Scientist: We start with a nanobody and its target, endoribonuclease YbeY from Synechococcus sp.

Target sequence: MDGFLDLYLQFNIPSPIEEATWRHWFEIWLKELGVQEPCELSLCLTSDEHIRQLNREFRHLDEPTDVLAFAAQEMLAPFGIQDITGVRLLGDIVISVPTARAQAKAQGHRLSQELAWLASHGLLHLLGWDHPDELSLQRMLQQQRQLLAAIQLDGEVAHGQQP

Starting nanobody: EVQLVESGGGLVQAGGSLRLFCAASGFVNLNPARAWLRQAPGKRREWVALITSRGRTLYADSVKDRFTISRDNAKNTVSLQMNSLKPEDTAIYFCARPQGINKVLWGQGTQVTVSS

Computed backbone of the complex, before any changes:
């Protein structure tokens, strides 16, 4: 892929998934979602304490959370930056590995499957998806199931997300 | 509560230089993208410069090679060095960054005036 995805990976906690696999997953997901222009995004795997600080500072909740997304498109799209630069700047996804591990254990699936689920959730947020009500949440969850199916991880993760 | 505070604006003669600063309050060990934008009198707000989370810098064609954006992560500060200033650079300069889903955090802006 000639400059299609510029993926920045920050592993404050070691990733059970190799960098090449992360790039492959995001490339598949972007293609599945109809994104054909060059993109940049970052993924940070981090501790409960770090994501708690972010959650406190940005959402005013002093507790860990599983995933946060900092979507750059809202800042940039009104000004045509993609047209000027030729690069779609998506933003940042932050995942707590300890919270993901606890959720994977509680739901009986592998950490790698939970991390893929959370990363796909973050990606949809970077692309402008939101879930303010039950209907939009179900649409988003269904899209996430399709994204996990596209990387052949659809079976076990779906158990924790079913209504 | 994270806030963005711009500083460093002022009056300068054409050909001169200014350095703007954008400080974010609070400690956040994450480097989201940060942008500078400007709004000249009677014009729409336009993008000027961007530094991404990995430190890639991007510039509008009108300021390329004259302006330099940089980041000091230890101080949670982004700066914009503006050289070879022209009267058309006169504007209110705003700092912005993403703040979650569908939300952008804006500073209050700092005035830059370039006299001919």
């Amino acid at each position: 892929m000639d400059g299609f995805l510029d993926l920045y990976l920050q592993f404050n906690i070691p990733s059970p998934i190799e960098e090449a696999t992360w790039r492959h997953w995001f490339e598949i997901w972007l293609k599945e979602l109809g994104v054909q222009e060059p993109c940049e995004l970052s993924l940070c795997l981090t501790s409960d304490e770090h994501i708690r600080q972010l959650n406190r500072e940005f959402r005013h909740l002093d507790e860990p959370t599983d995933v946060l997304a900092f979507a750059a498109q809202e800042m940039l799209a009104p000004f045509g930056i993609q047209d000027i630069t030729g690069v779609r700047l998506l933003g940042d996804i932050v995942i707590s590995v300890p919270t993901a591990r606890a959720q994977a254990k509680a739901q009986g699936h592998r950490l790698s499957q939970e991390l893929a689920w959370l990363a796909s959730h973050g990606l949809l947020h970077l692309l402008g998806w939101d879930h303010p009500d039950e209907l939009s949440l179900q649409r988003m969850l269904q899209q996430q199931r399709q994204l996990l199916a596209a990387i052949q991880l659809d079976g076990e993760v779906a158990h924790g997300q079913q209504p | 509560e994270v806030q963005l505070v711009e500083s460093g604006g002022g009056l300068v003669q054409a050909g001169g230089s200014l350095r703007l600063f954008c400080a974010a309050s609070g400690f956040v060990n994450l480097n989201p993208a940060r942008a500078w934008l400007r709004q000249a009198p009677g014009k729409r707000r336009e993008w000027v410069a961007l530094i991404t989370s990995r430190g890639r810098t991007l510039y509008a064609d009108s300021v390329k090679d004259r302006f330099t954006i940089s980041r000091d992560n230890a101080k949670n500060t982004v700066s914009l060095q503006m050289n070879s200033l022209k009267p058309e650079d006169t504007a209110i300069y705003f700092c912005a960054r993403p703040q979650g889903i569908n939300k952008v955090l804006w500073g209050q802006g700092t005035q830059v005036t370039v006299s001919s």

How does it sit?

Colleague: All structures and binding effects here are inferred by computation, not observed. Numbering runs sequentially along each chain, without an antibody scheme. CDR1 Leu30 rests against the target's Leu54, Phe70 and Val94, while CDR3 covers its Phe58 and the stretch from Phe70 to Met75. CDR2 arginines form salt bridges with target Asp6 and Glu40, and the framework meets a target loop carrying Phe79, Ile81 and Ile84.

Scientist: The first round is Leu58→Phe in CDR2, where leucine touches target Thr85. What happens?

Colleague: Predicted binding is improved, so the mutation stays. The ring keeps the Thr85 contact, perhaps covering that loop more fully. Elsewhere, binder Phe27 reaches target His50 and Gln53, and binder Gly100 gains a backbone hydrogen bond with target Ala71.

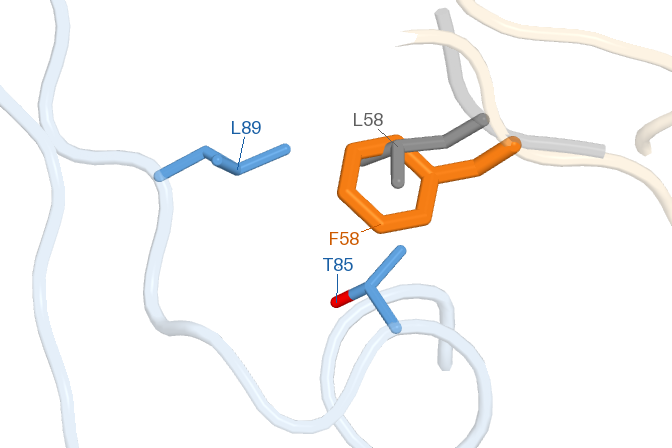
Leu58→Phe near target Thr85 and Leu89, with the old side chain gray, the new one orange and target residues blue. Each close-up shows one of several predicted models, with close polar atoms joined by dashes; the text counts only contacts that most of the models share.

Scientist: What about Gly100→Pro in CDR3, at the glycine making that bond to Ala71?

Colleague: It is predicted to stabilize the complex and is carried forward. The bond disappears, as does binder Ile101's contact with target His125, but proline nestles against target Phe58, Arg59, Leu68 and Phe70. Its ring probably fills a largely nonpolar space while stiffening the loop.

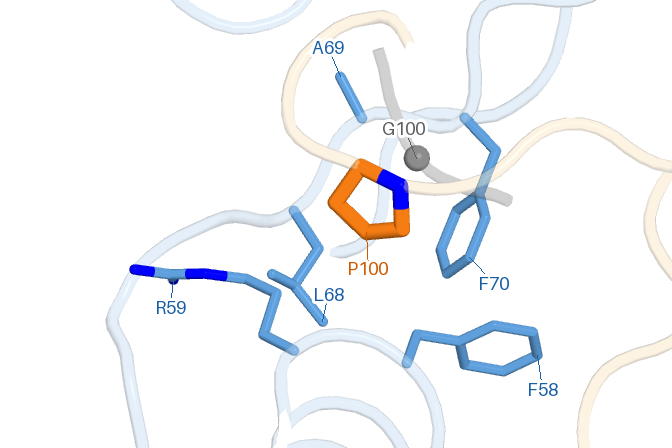
Gly100→Pro with target Phe58, Arg59, Leu68, Ala69 and Phe70.

Scientist: Nearby, CDR3 Pro98 lies against target Phe70, Ala71, Ala72 and Met75. How does Pro98→Ile fare?

Colleague: It scores far below the best design so far. Isoleucine touches the same residues, but binder Pro100 loses target Leu68. Proline's constraint on the backbone may matter more than nonpolar contact alone.

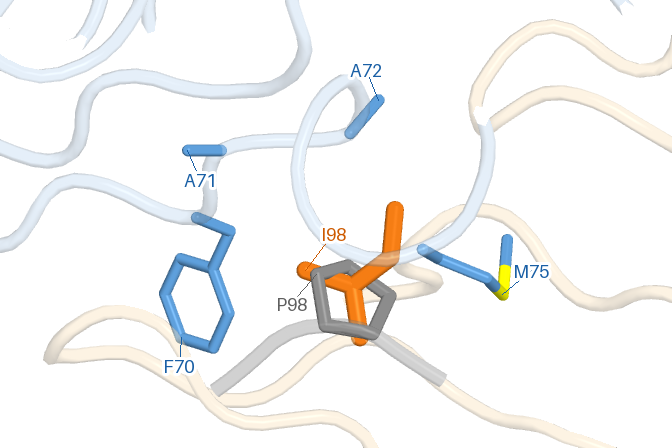
Pro98→Ile with target Phe70, Ala71, Ala72 and Met75.

Scientist: And Pro98→Met, a flexible side chain on that same patch?

Colleague: It is expected to reduce affinity sharply. Methionine keeps those neighbors and reaches target Gly91, yet Pro100 again leaves Leu68. Extra reach apparently cannot replace the ring.

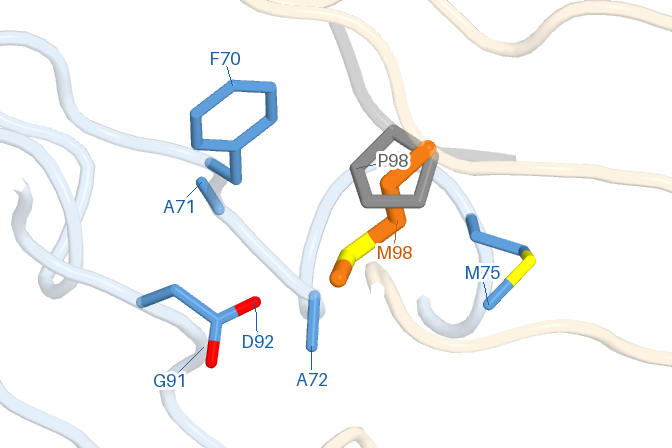
Pro98→Met with target Phe70, Ala71, Ala72, Met75, Gly91 and Asp92.

Scientist: CDR3 Arg97 leans on the target's Phe58. What does Arg97→Lys do?

Colleague: It is predicted to be very harmful. The variant has no reliable modelled pose, so its contacts cannot explain why. Arginine's flat guanidinium group can stack on aromatic rings, which lysine may fail to imitate despite sharing its charge.

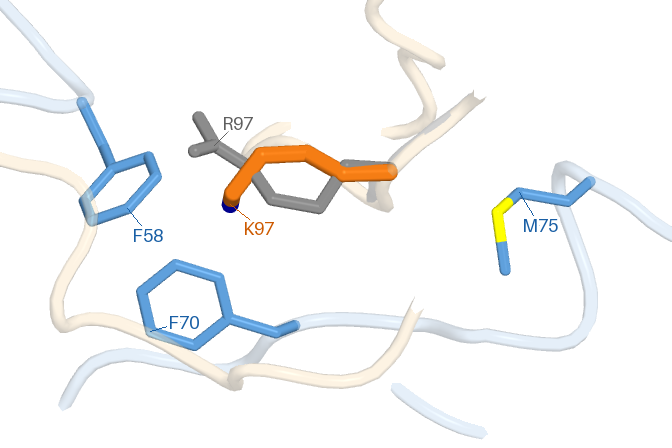
Arg97→Lys, laid onto the earlier design's pose, with target Phe58, Phe70 and Met75.

Scientist: In CDR2, Thr52 touches target Glu40 and hydrogen-bonds to it. How about Thr52→Tyr?

Colleague: That is predicted to destabilize the complex greatly. Tyrosine leaves Glu40, meets target Ala72, Met75, Leu89 and Gly91, and hydrogen-bonds to Asp92. The pose shifts, separating binder Ala35 from target Met75 and binder Arg45 from target Phe79. The ring seems too large to fit the original arrangement.

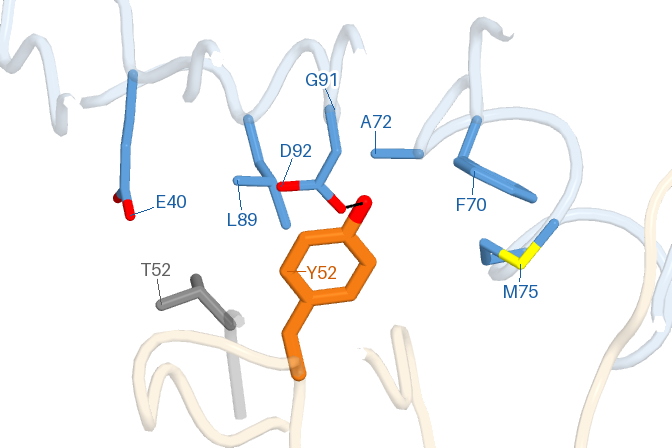
Thr52→Tyr with target Glu40, Phe70, Ala72, Met75, Leu89, Gly91 and Asp92.

Scientist: What if Pro98→Asp replaces the proline on the Phe70 to Met75 patch?

Colleague: Predicted binding is strongly reduced. Aspartate keeps Phe70 and Ala71 and hydrogen-bonds to the Ala72 backbone, but loses Met75. Placing a charge on this nonpolar surface probably adds to the cost of removing the ring.

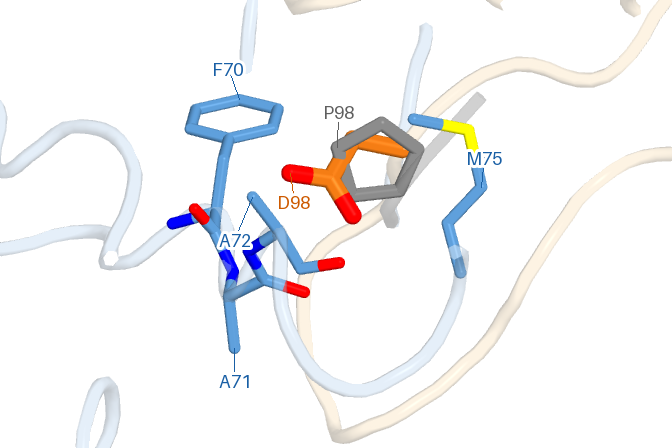
Pro98→Asp with target Phe70, Ala71, Ala72 and Met75.

Scientist: CDR3 Asn102 now touches target Glu74 and hydrogen-bonds to the backbone of target Trp129. What comes of Asn102→Ala?

Colleague: It scores below the best design so far. Alanine makes no lasting contact with the target. Binder Lys103 picks up Glu74, but that apparently does not make up for the missing amide.

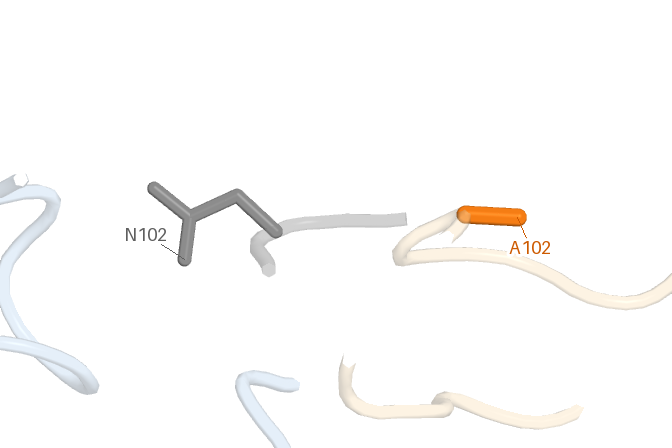
Asn102→Ala, with the old binder laid onto the new pose and no target residue close enough to draw.

Scientist: And Asn102→Val, closer in size to the asparagine that meets Glu74 and Trp129?

Colleague: A large drop in affinity is expected. Valine also finds no steady partner, while binder Pro98 loses target Ala71 and Pro100 loses Leu68. Like alanine, it cannot form the side-chain hydrogen bond, and its branching may also disturb the loop.

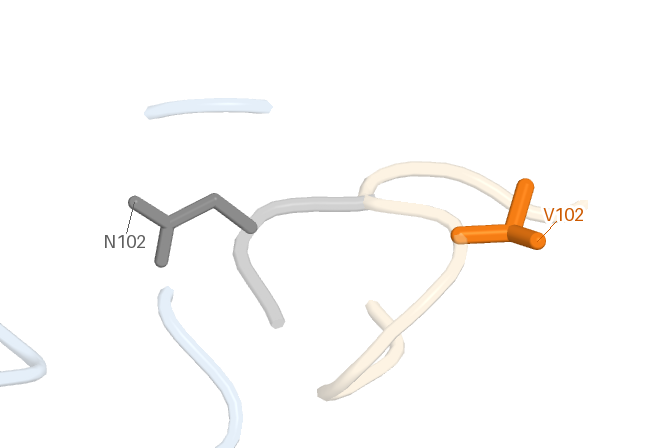
Asn102→Val, with the old binder laid onto the new pose and no target residue close enough to draw.

Scientist: Back at the threonine bonded to target Glu40, what does Thr52→Ser give?

Colleague: It is predicted to be helpful, and joins Phe58 and Pro100 in the binder. Serine preserves the hydrogen bond, and binder Arg54 settles against Glu40, though binder Asn29 loses a contact with target His50. Taken with tyrosine, this suggests a tight spot suited to a small side chain with a hydroxyl.

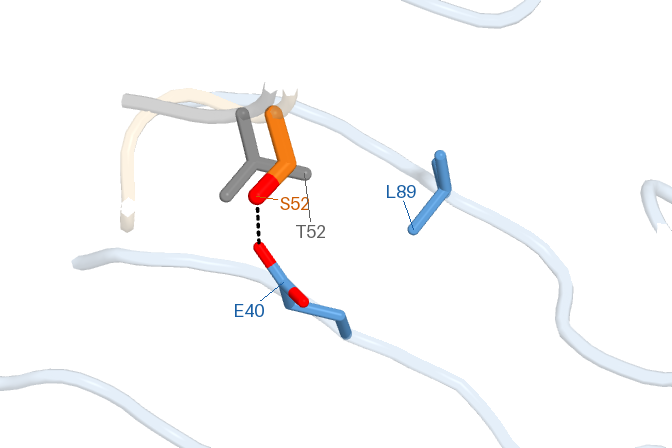
Thr52→Ser with target Glu40 and Leu89.

Scientist: With Ser52 in place, Pro98 still touches target Phe70, Ala71, Ala72 and Met75. How does Pro98→Met do here?

Colleague: Again it is predicted to destabilize the complex severely. Methionine retains those contacts, but binder Asn102 loses its bond to Trp129. That fits the idea that proline holds the rest of CDR3 in position.

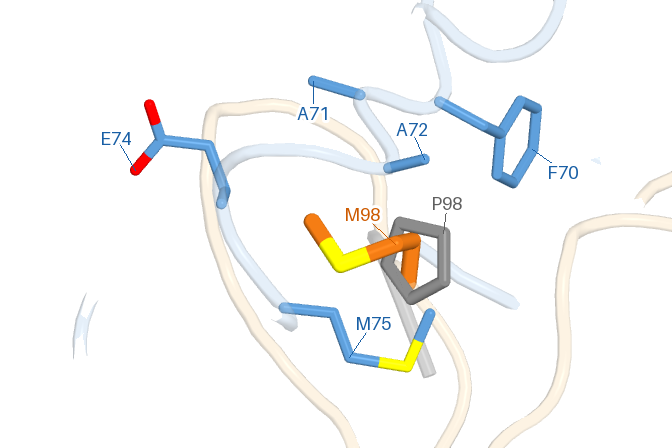
Pro98→Met with target Phe70, Ala71, Ala72, Glu74 and Met75.

Scientist: CDR1 Gly26 only grazes target Glu57. What about Gly26→Lys?

Colleague: Predicted binding is essentially unchanged, and glycine stays. Lysine just brushes target Gln53 and Glu57, forming no salt bridge. A charge at this fringe probably remains mostly in water.

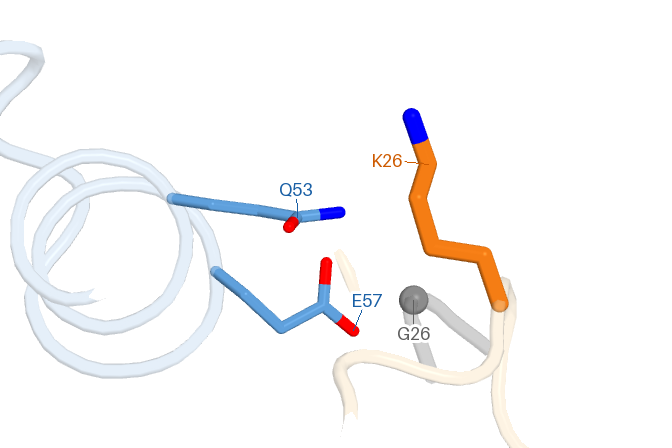
Gly26→Lys with target Gln53 and Glu57.

Scientist: The binder's own Phe58 now rests on target Ile84, Val87 and Leu89. How does Phe58→Met compare?

Colleague: It is predicted to be harmless but no gain, so phenylalanine remains. Methionine touches target Ile81 and Ile84, while binder Trp47 and Leu50 rearrange their contacts. This greasy patch seems to accept more than one large nonpolar shape.

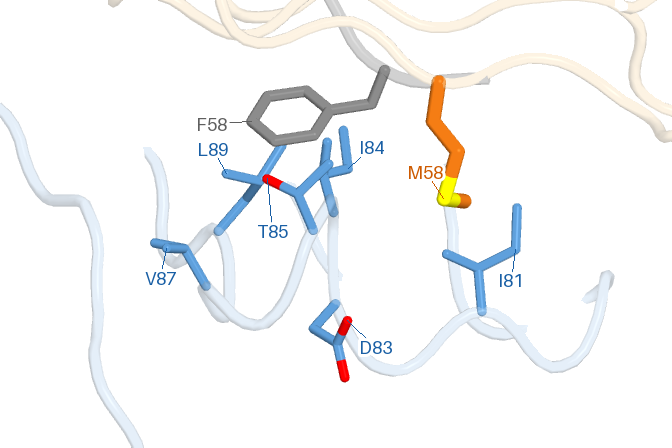
Binder Phe58→Met with target Ile81, Asp83, Ile84, Thr85, Val87 and Leu89.

Scientist: CDR1 Pro32 sits against target Phe70. What follows from Pro32→Ser?

Colleague: It is expected to enhance affinity, and is kept. Serine trades that contact for a hydrogen bond to target Asp92, and binder Ser53 gains contact with target Tyr8. A hydroxyl likely suits the nearby carboxylate better than a nonpolar ring does.

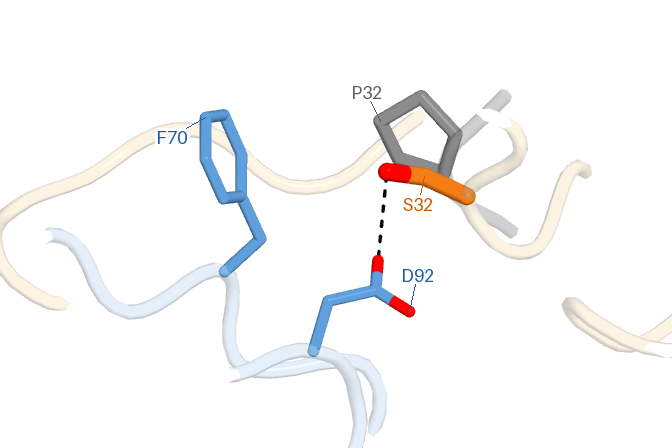
Pro32→Ser with target Phe70 and Asp92.

Scientist: And Arg97→Asn, at the arginine lying on the target's Phe58?

Colleague: It scores below the best design so far, so arginine stays. Asparagine hardly reaches target Phe58 or Met75, and the new Ser32 and Ser53 contacts both vanish. Together with lysine, this suggests the site needs both arginine's length and its flat tip.

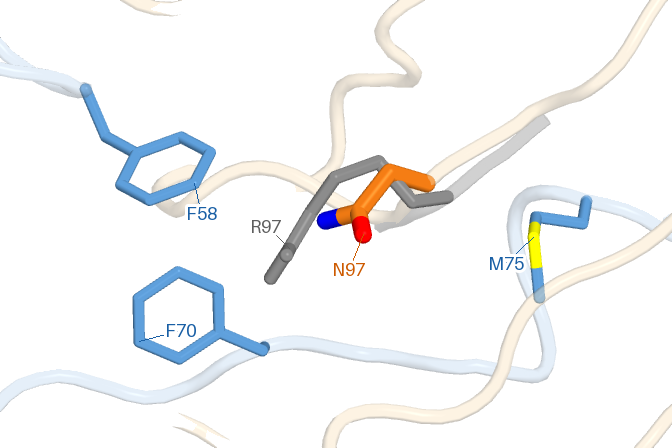
Arg97→Asn with target Phe58, Phe70 and Met75.

Scientist: Which design comes out best overall?

Colleague: The one carrying Pro32→Ser/Thr52→Ser/Leu58→Phe/Gly100→Pro. It scores far above the start, and its interface is predicted with confidence.

Final sequence: EVQLVESGGGLVQAGGSLRLFCAASGFVNLNSARAWLRQAPGKRREWVALISSRGRTFYADSVKDRFTISRDNAKNTVSLQMNSLKPEDTAIYFCARPQPINKVLWGQGTQVTVSS

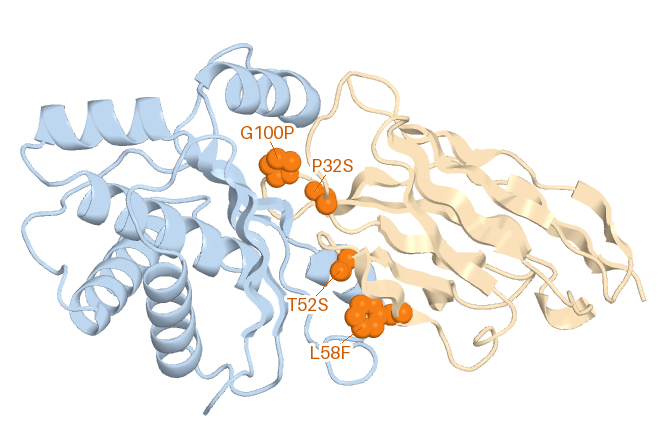
The whole final complex, with the target pale blue, the binder pale orange and side chains that differ from the start as orange spheres.

Scientist: So what does this target want from a binder?

Colleague: The predictions favor prolines at binder positions 98 and 100 against the nonpolar surface around target Phe70, Arg97 on target Phe58, and Asn102 bonding to the Trp129 backbone. They favor serines at binder positions 32 and 52, facing target Asp92 and Glu40, and a large nonpolar residue, phenylalanine or methionine, at binder position 58 near target Ile84. Binder Leu30, the salt bridges from Arg54 and Arg56, and the framework contacts around target Phe79 also carry the modelled interface, though no round tests them. Lysine at binder position 26 offers no predicted gain. The predictions argue against bulk at 52, nonpolar residues at 102, and replacing Pro98 or Arg97, even with something chemically similar.